Scientist: The binder covers a helical face of an Immunity 22 family protein from Gammaproteobacteria, along with nearby loops. Both chains are numbered sequentially, the nanobody included.

Target: MIQCNSLTDLINLSIDKGDDLNCWIYTNISTWNNSPSSAKFFFIDEDEVYDMADDEVYETENGGYLPLTLRELDLYPWFESGTLVGVIENASITQAPGQNEVDRFIFAANYYREYDDFYDYPDTSA

Starting nanobody: QVQLVESGGGLVQAGGSLRLSCAASGSLSIYFMSGWYRQAPGKQRELVAAIFKRGRIHYADSVKGRFTLSRDNAKNTVYLQMNSLKPEDTAVYYCNVNRLTEYWGQGTQVTVSS

Predicted complex (target, then binder):
Amino acid sequence: MIQCNSLTDLINLSIDKGDDLNCWIYTNISTWNNSPSSAKFFFIDEDEVYDMADDEVYETENGGYLPLTLRELDLYPWFESGTLVGVIENASITQAPGQNEVDRFIFAANYYREYDDFYDYPDTSA
Amino acid sequence: QVQLVESGGGLVQAGGSLRLSCAASGSLSIYFMSGWYRQAPGKQRELVAAIFKRGRIHYADSVKGRFTLSRDNAKNTVYLQMNSLKPEDTAVYYCNVNRLTEYWGQGTQVTVSS
Repeated sequence: MIQCNSLTDLINLSIDKGDDLNCWIYTNISTWNNSPSSAKFFFIDEDEVYDMADDEVYETENGGYLPLTLRELDLYPWFESGTLVGVIENASITQAPGQNEVDRFIFAANYYREYDDFYDYPDTSA
Repeated sequence: QVQLVESGGGLVQAGGSLRLSCAASGSLSIYFMSGWYRQAPGKQRELVAAIFKRGRIHYADSVKGRFTLSRDNAKNTVYLQMNSLKPEDTAVYYCNVNRLTEYWGQGTQVTVSS
């Protein structure tokens, strides 16, 4: 399990290892929706959870299992690790380099979650 | 801090070809995105082509099919092969690498005469 405590940590880990982790990323959805800069992210390998003792896990509302030590965080599956790399790529192809990369990332992630597709940035010819 | 040195710009007739090179002073493998932007006089800087760490390549619609981006990690160099050049491709071309912080080259002039 890998924990990211900031959007910057999440983006850096995803850039470095996101395609190799092959896992779900969990977060508190209410925190993400209301204050994404305060959200924490958990990369949780299903195989690691599967190998845990029955008294070390809890069943989530959607029928999955998570480590019992995380129960009070109210975590839900947010993105697959490889999908988030694609979201970061999509957020990077903008008209103006040097704009707030974190804000572009938040927009792109929320768009993907709502529409199950990447935002199609318009081409600039000006 | 990485330093980026562009080369390969110049004057070329429409329909011609140029190959731009960007030599980095350090490893390109640590950057999420490497590529080329261009800026024509009186216009905003625009993305031309980008290659991501995972190897995916993105092209602007205006250059797709004519330009080819490549990267040589052993040489820490990014290349832009520009074919079928048009007067509209006239601009200063900037090498760029990005990992939350962006780094820019000084730019190389490409001029396409009709």

What is that surface like?

Colleague: It mixes hydrophobic side chains, such as Ile15, Ile88, Ile93 and Pro97, with acidic ones, such as Asp16, Asp19 and Glu89. All structures and binding effects here are computed predictions, not laboratory measurements.

Scientist: If we introduce Arg99→Lys in the binder's CDR3, should we expect an improvement?

Colleague: No, expect no meaningful change. Arginine hydrogen-bonds to target Asn12, packs against Ile15 and forms a salt bridge with Asp16. Lysine only grazes Ile15, though new contacts elsewhere may compensate.

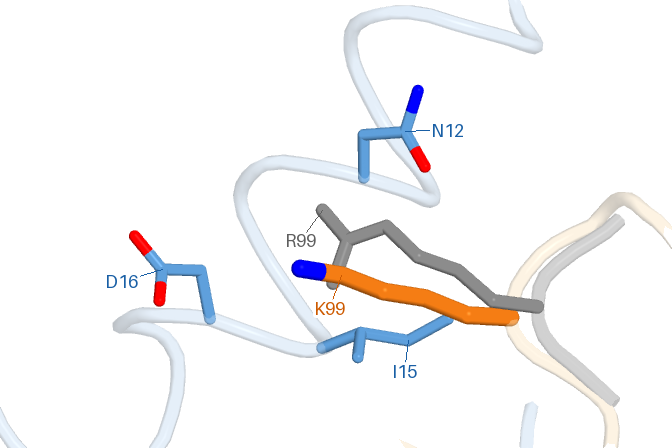
Arg99→Lys near target Asn12, Ile15 and Asp16, with the old side chain gray, the new one orange and target residues blue. The close-ups each come from a single predicted structure, whose polar contacts are dashed; the discussion ignores those that don't recur across predictions.

Scientist: Is the Arg99→Asn mutant a gain or a loss?

Colleague: Seemingly neither; a predicted wash. Asparagine makes no lasting target contact, which suggests the arginine's interactions are dispensable here. We keep the starting design.

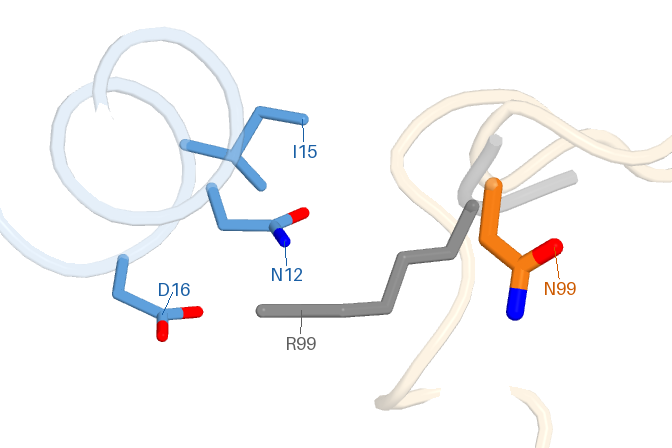
Arg99→Asn near target Asn12, Ile15 and Asp16.

Scientist: With Lys53→Ser in CDR2, is binding tightened or loosened?

Colleague: Greatly loosened, by the look of the prediction. Lysine rests against target Ile15, and with serine no reliable binding arrangement emerges. Its reach, or its positive charge near an acidic surface, may matter.

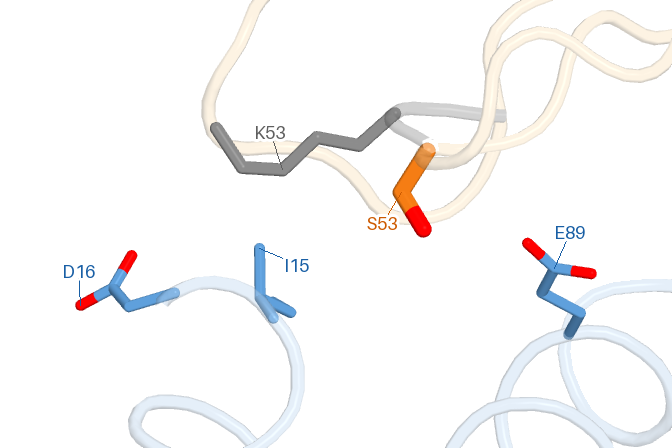
Lys53→Ser near target Ile15, Asp16 and Glu89.

Scientist: Should we expect Phe32→His in CDR1 plus Phe52→Tyr in CDR2 to help?

Colleague: No, expect a steep decline. Phe32 lies against target Ile15, Ile88 and Glu89, and Phe52 against Glu89 and Ile93. With both rings more polar, the binder cannot be placed with confidence, but this pair cannot tell us which edit is responsible.

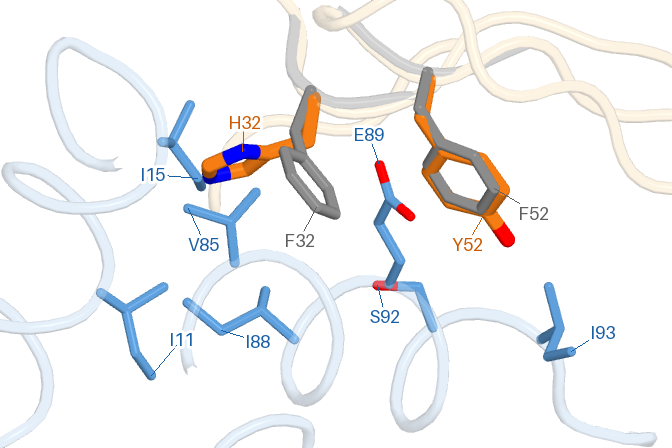
Phe32→His and Phe52→Tyr, laid onto the earlier pose, near target Ile15, Ile88, Glu89 and Ile93.

Scientist: In your view, is Ile30→Asp in CDR1 a gain or a loss?

Colleague: A predicted gain, and it becomes the running best. Neither side chain touches the target consistently, so contacts don't explain it.

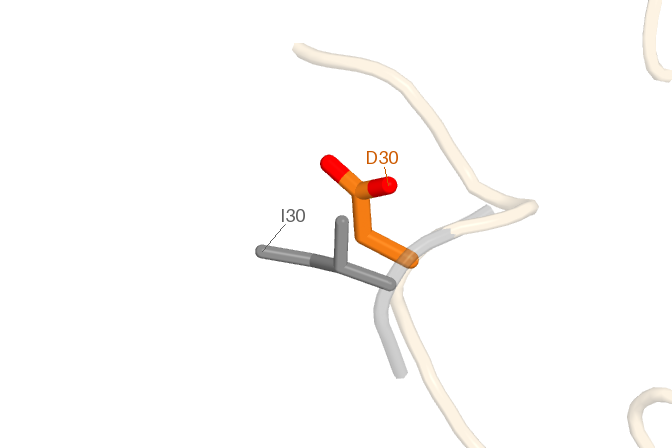
Ile30→Asp, with no target residue close enough to draw.

Scientist: Does adding Phe32→Leu tighten or loosen binding?

Colleague: The prediction is tighter, so we carry it forward. Leucine keeps the packing against target Ile15, Ile88 and Glu89, while binder Arg56 gains a hydrogen bond to target Asn90. A smaller hydrophobic side chain apparently fits this version of the interface.

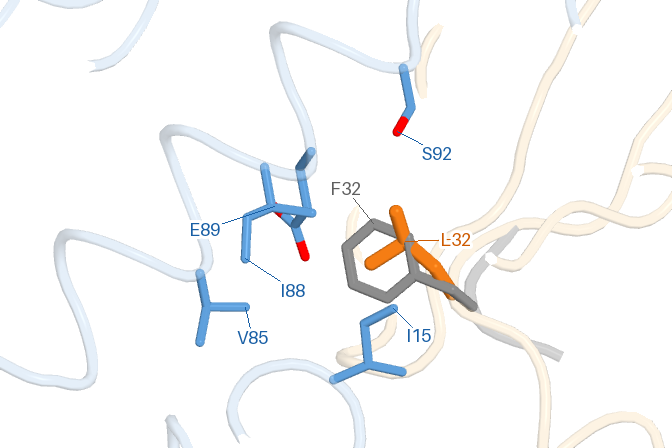
Phe32→Leu near target Ile15, Ile88 and Glu89.

Scientist: Would Tyr31→Arg in CDR1 with Phe52→Tyr improve the binder?

Colleague: No, expect a large drop, with no dependable model of the complex. Tyr31 has no stable target contact to lose, so suspicion falls on position 52, though the edits come together.

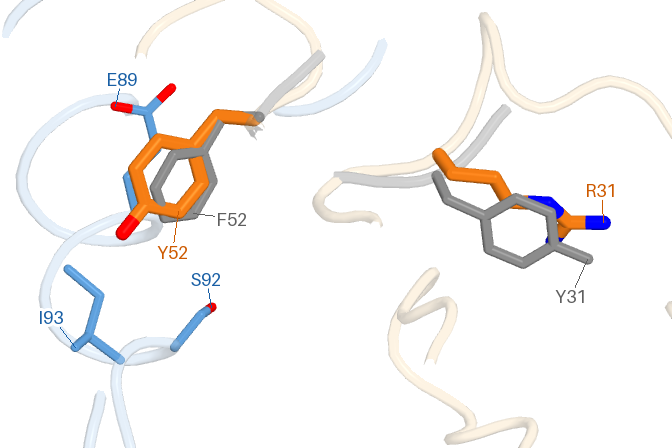
Tyr31→Arg and Phe52→Tyr, laid onto the earlier pose, near target Glu89, Ser92 and Ile93.

Scientist: And Phe52→Tyr alone, gain or loss?

Colleague: A heavy predicted loss. Tyrosine keeps target Glu89 but leaves Ile93. Binder Met33 also loses target Ser92, and binder Tyr37 loses target Gln95 and Pro97. The added hydroxyl seems hard to accommodate, which could account for both earlier mutants containing it.

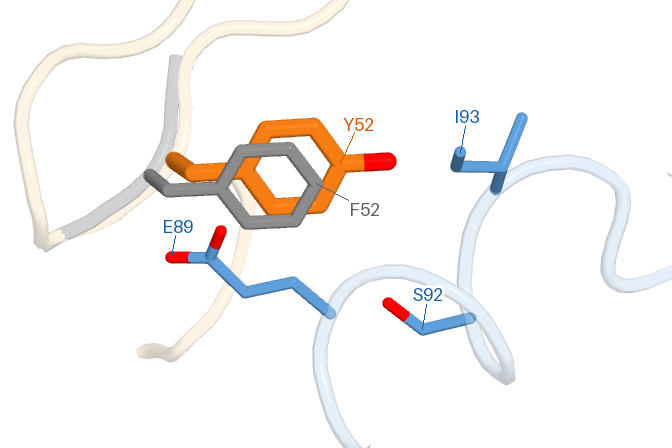
Phe52→Tyr near target Glu89, Ser92 and Ile93.

Scientist: With His58→Val in CDR2, plus Leu100→Asn and Glu102→Ile in CDR3, is binding tighter or looser?

Colleague: Much looser, as modelled. Valine hardly reaches target Ile93, where histidine packs. Asparagine trades leucine's packing on target Thr8 and Ile11 for a hydrogen bond to Asn12, and isoleucine loses glutamate's bond to the backbone of target Gly98. Thinner packing may be the cost, but no single edit can be blamed.

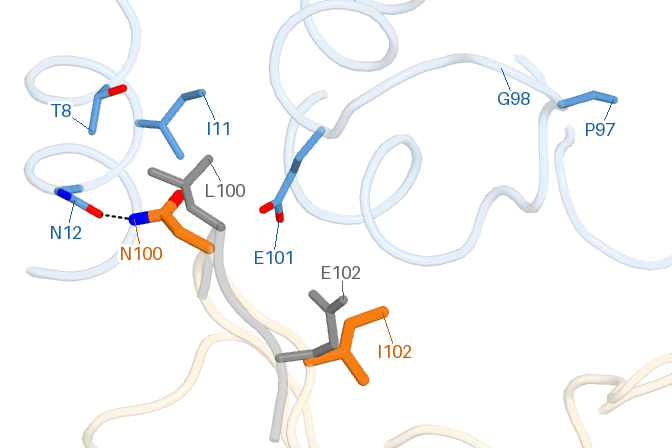
Leu100→Asn and Glu102→Ile near target Thr8, Ile11, Asn12 and Gly98.

Scientist: If we introduce Asn98→Lys, Thr101→Glu and Glu102→Asp in CDR3, should we expect better?

Colleague: Yes, improvement is expected, and all three join the running best. Asn98 only brushes the target, whereas lysine packs against target Ser92 and forms a salt bridge with target Glu101. The binder's own position 101 makes no steady contact either way. Asp102 loses the bond to target Gly98 and remains near the like charge of target Glu101. The lysine is a plausible contributor, but it isn't tested alone.

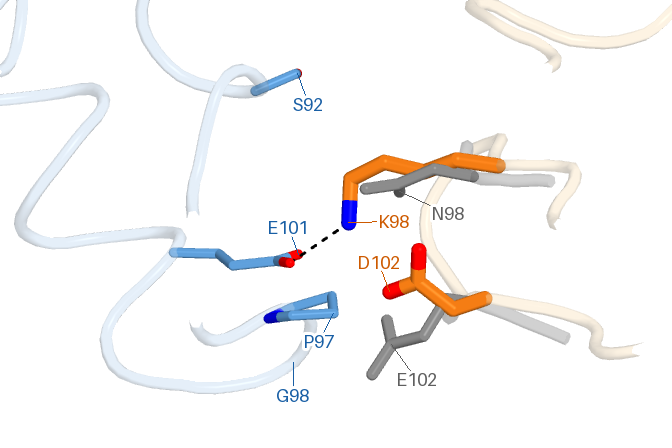
Asn98→Lys and Glu102→Asp near target Ser92, Pro97, Gly98 and Glu101.

Scientist: Is Leu32→Phe together with Asp102→Ala a gain or a loss?

Colleague: Seemingly a gain in predicted binding, and both are kept. Leucine by now touches only target Ile15 and Ile88, while phenylalanine also reaches Val85 and Glu89. Alanine removes a negative charge beside target Glu101 and packs against Pro97. Meanwhile binder Phe52 shifts from target Ile93 to Ser92.

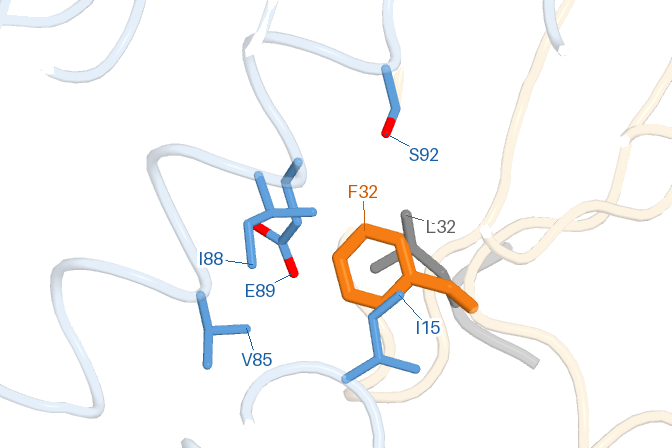
Leu32→Phe near target Ile15, Val85, Ile88 and Glu89.

Scientist: Do Phe52→Lys and, in CDR3, Asn96→Arg tighten or loosen binding?

Colleague: They are predicted to loosen it sharply, and no convincing complex forms. The ring that covers target Glu89 and Ser92 is gone, and a long, charged arginine replaces an asparagine that just skims target Pro97. Either could be disruptive.

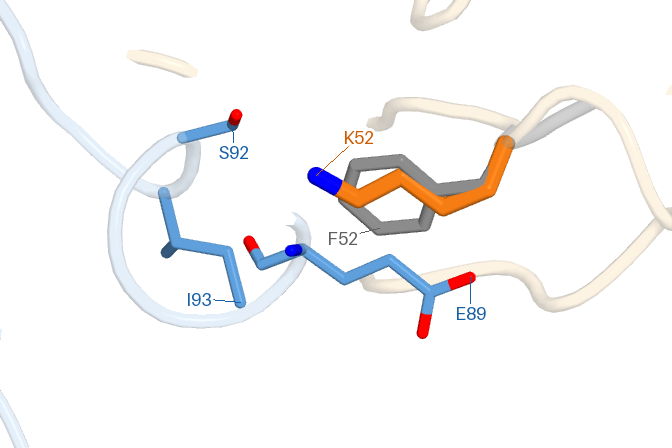
Phe52→Lys, laid onto the earlier pose, near target Glu89, Ser92 and Ile93.

Scientist: Should we expect Phe52→Glu to improve things?

Colleague: No, expect a severe decline. The binder adopts a different pose, with glutamate against target Ile93 instead of Glu89 and Ser92. Repulsion from Glu89 may contribute, but neutral tyrosine also fares badly, so the common need seems to be a nonpolar ring.

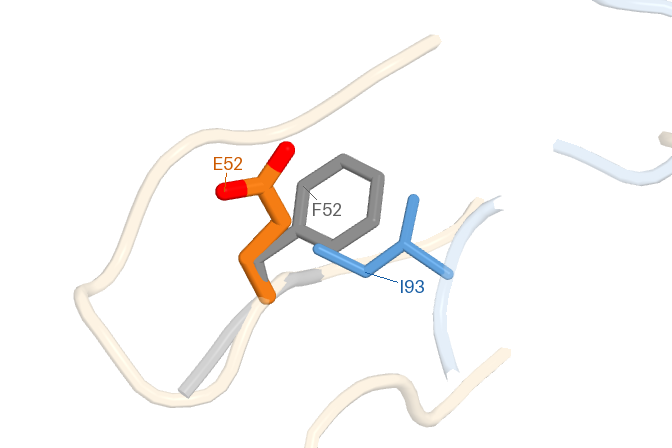
Phe52→Glu near target Ile93, with the old binder laid onto the new pose.

Scientist: What about Phe32→Tyr, gain or loss?

Colleague: A large computed loss. Tyrosine keeps target Ile15 and Ile88 and reaches Ser92, but gives up Val85 and Glu89. Binder Tyr37 also slips off target Pro97. A hydroxyl probably suits this largely hydrophobic patch poorly.

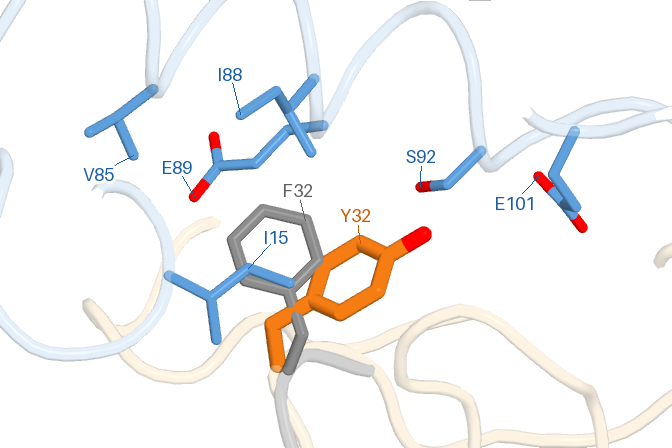
Phe32→Tyr near target Ile15, Val85, Ile88, Glu89 and Ser92.

Scientist: With Phe32→Leu in the present running best, is binding tightened or loosened?

Colleague: Markedly loosened, the prediction says, although the same edit helps earlier. Leucine misses target Val85, binder Met33 loses target Ser92, and binder Tyr37 loses target Thr94 and Pro97. CDR3 has changed in between, so the best fit at 32 seems to depend on the rest of the interface.

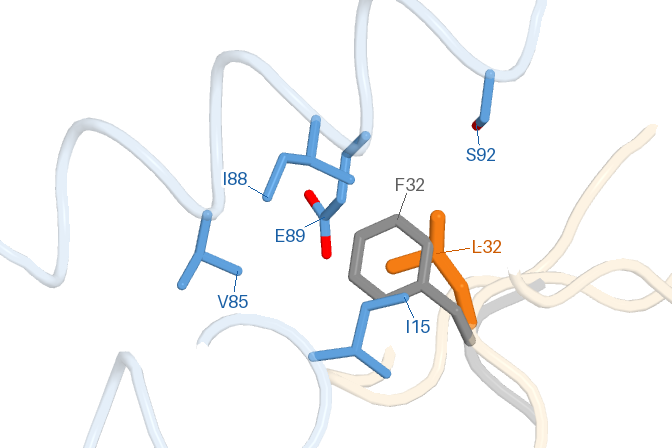
Phe32→Leu near target Ile15, Val85, Ile88 and Glu89.

Scientist: If we introduce Arg54→Tyr and Arg56→Ile in CDR2, with Lys98→Thr, should the binder improve?

Colleague: No, expect it to do far worse, with no trustworthy pose. These edits remove the salt bridges from Arg54 to target Asp19 and Glu89, from Arg56 to target Glu89, and from Lys98 to target Glu101. Charge pairing probably matters collectively, though the individual shares are unknown.

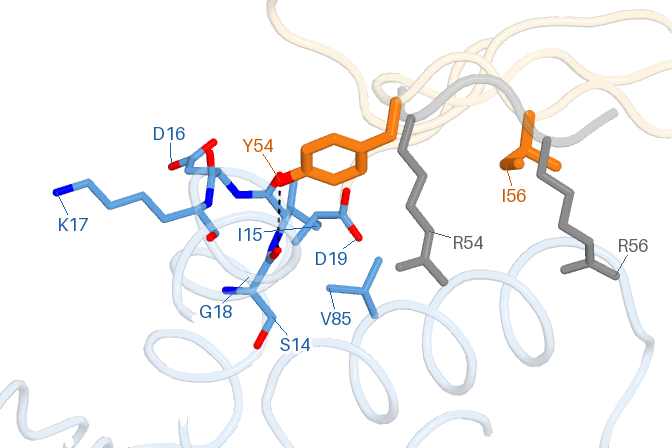
Arg54→Tyr and Arg56→Ile near target Asp16, Asp19 and Val85.

Scientist: Is Phe32→Met with Arg99→Lys a gain or a loss?

Colleague: A predicted loss. Methionine keeps most of the ring's contacts but not target Val85. Lysine retains the salt bridge to target Asp16 and touches Ile15, but drops the bond to Asn12. Since Lys99 is neutral earlier, methionine is the likelier cause, though the setting differs.

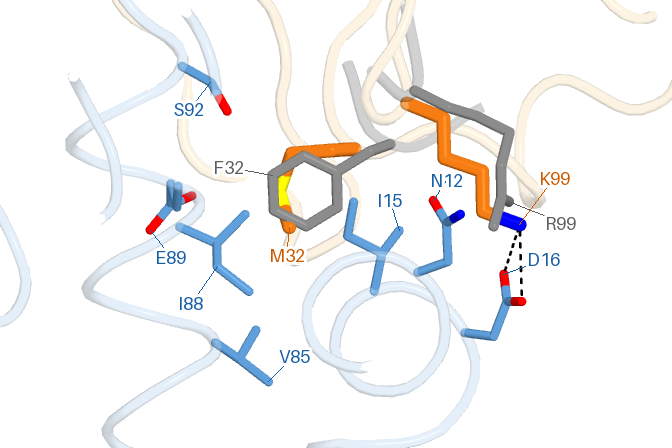
Phe32→Met and Arg99→Lys near target Asn12, Ile15, Asp16 and Val85.

Scientist: Does Leu100→Trp tighten or loosen binding?

Colleague: It looks looser in the prediction. Leucine packs against target Ile11 and Glu101, but tryptophan keeps only Ile11, and binder Lys98 loses its packing on target Ser92 and Pro97. The bulky ring may unsettle the loop.

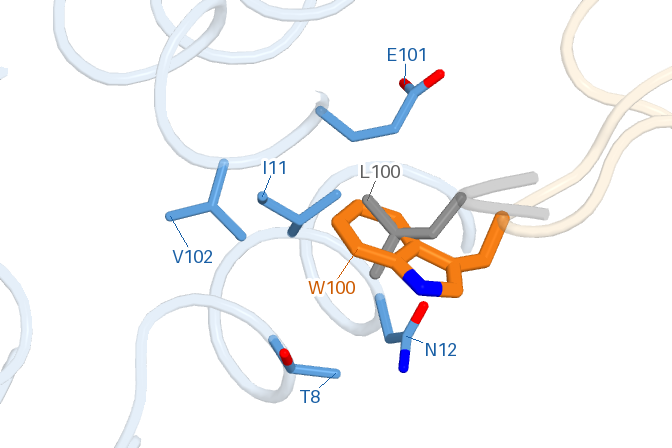
Leu100→Trp near target Ile11 and Glu101.

Scientist: Which design comes out best overall?

Colleague: The one carrying Ile30→Asp, Asn98→Lys, Thr101→Glu and Glu102→Ala, with Phe32 restored. It is predicted to bind far better than the start, and its interface is modelled with confidence.

Final nanobody: QVQLVESGGGLVQAGGSLRLSCAASGSLSDYFMSGWYRQAPGKQRELVAAIFKRGRIHYADSVKGRFTLSRDNAKNTVYLQMNSLKPEDTAVYYCNVKRLEAYWGQGTQVTVSS

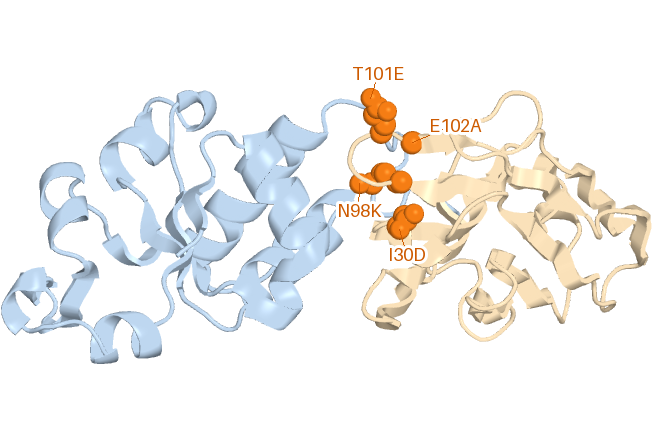
The final complex, with the target pale blue, the binder pale orange and side chains that differ from the start as orange spheres.

Scientist: So what does this target want from a binder?

Colleague: The predictions favor nonpolar packing bordered by positive charges. Binder Phe52 lies over target Glu89 and Ser92, and every replacement tried fares badly. Position 32 needs a hydrophobic side chain against target Ile15 and Ile88, preferably phenylalanine with the final CDR3. Binder Leu100 covers target Ile11, while Ala102 and the framework's Tyr37 and Trp104 meet target Pro97.

Around them, the predictions favor keeping binder Lys53, along with Arg54, Arg56 and Lys98, which pair with the target's acidic residues. Position 99 appears more forgiving. They argue against hydroxyl-bearing rings at 32 or 52, a charge at 52, tryptophan at 100, and stripping away those salt bridges together.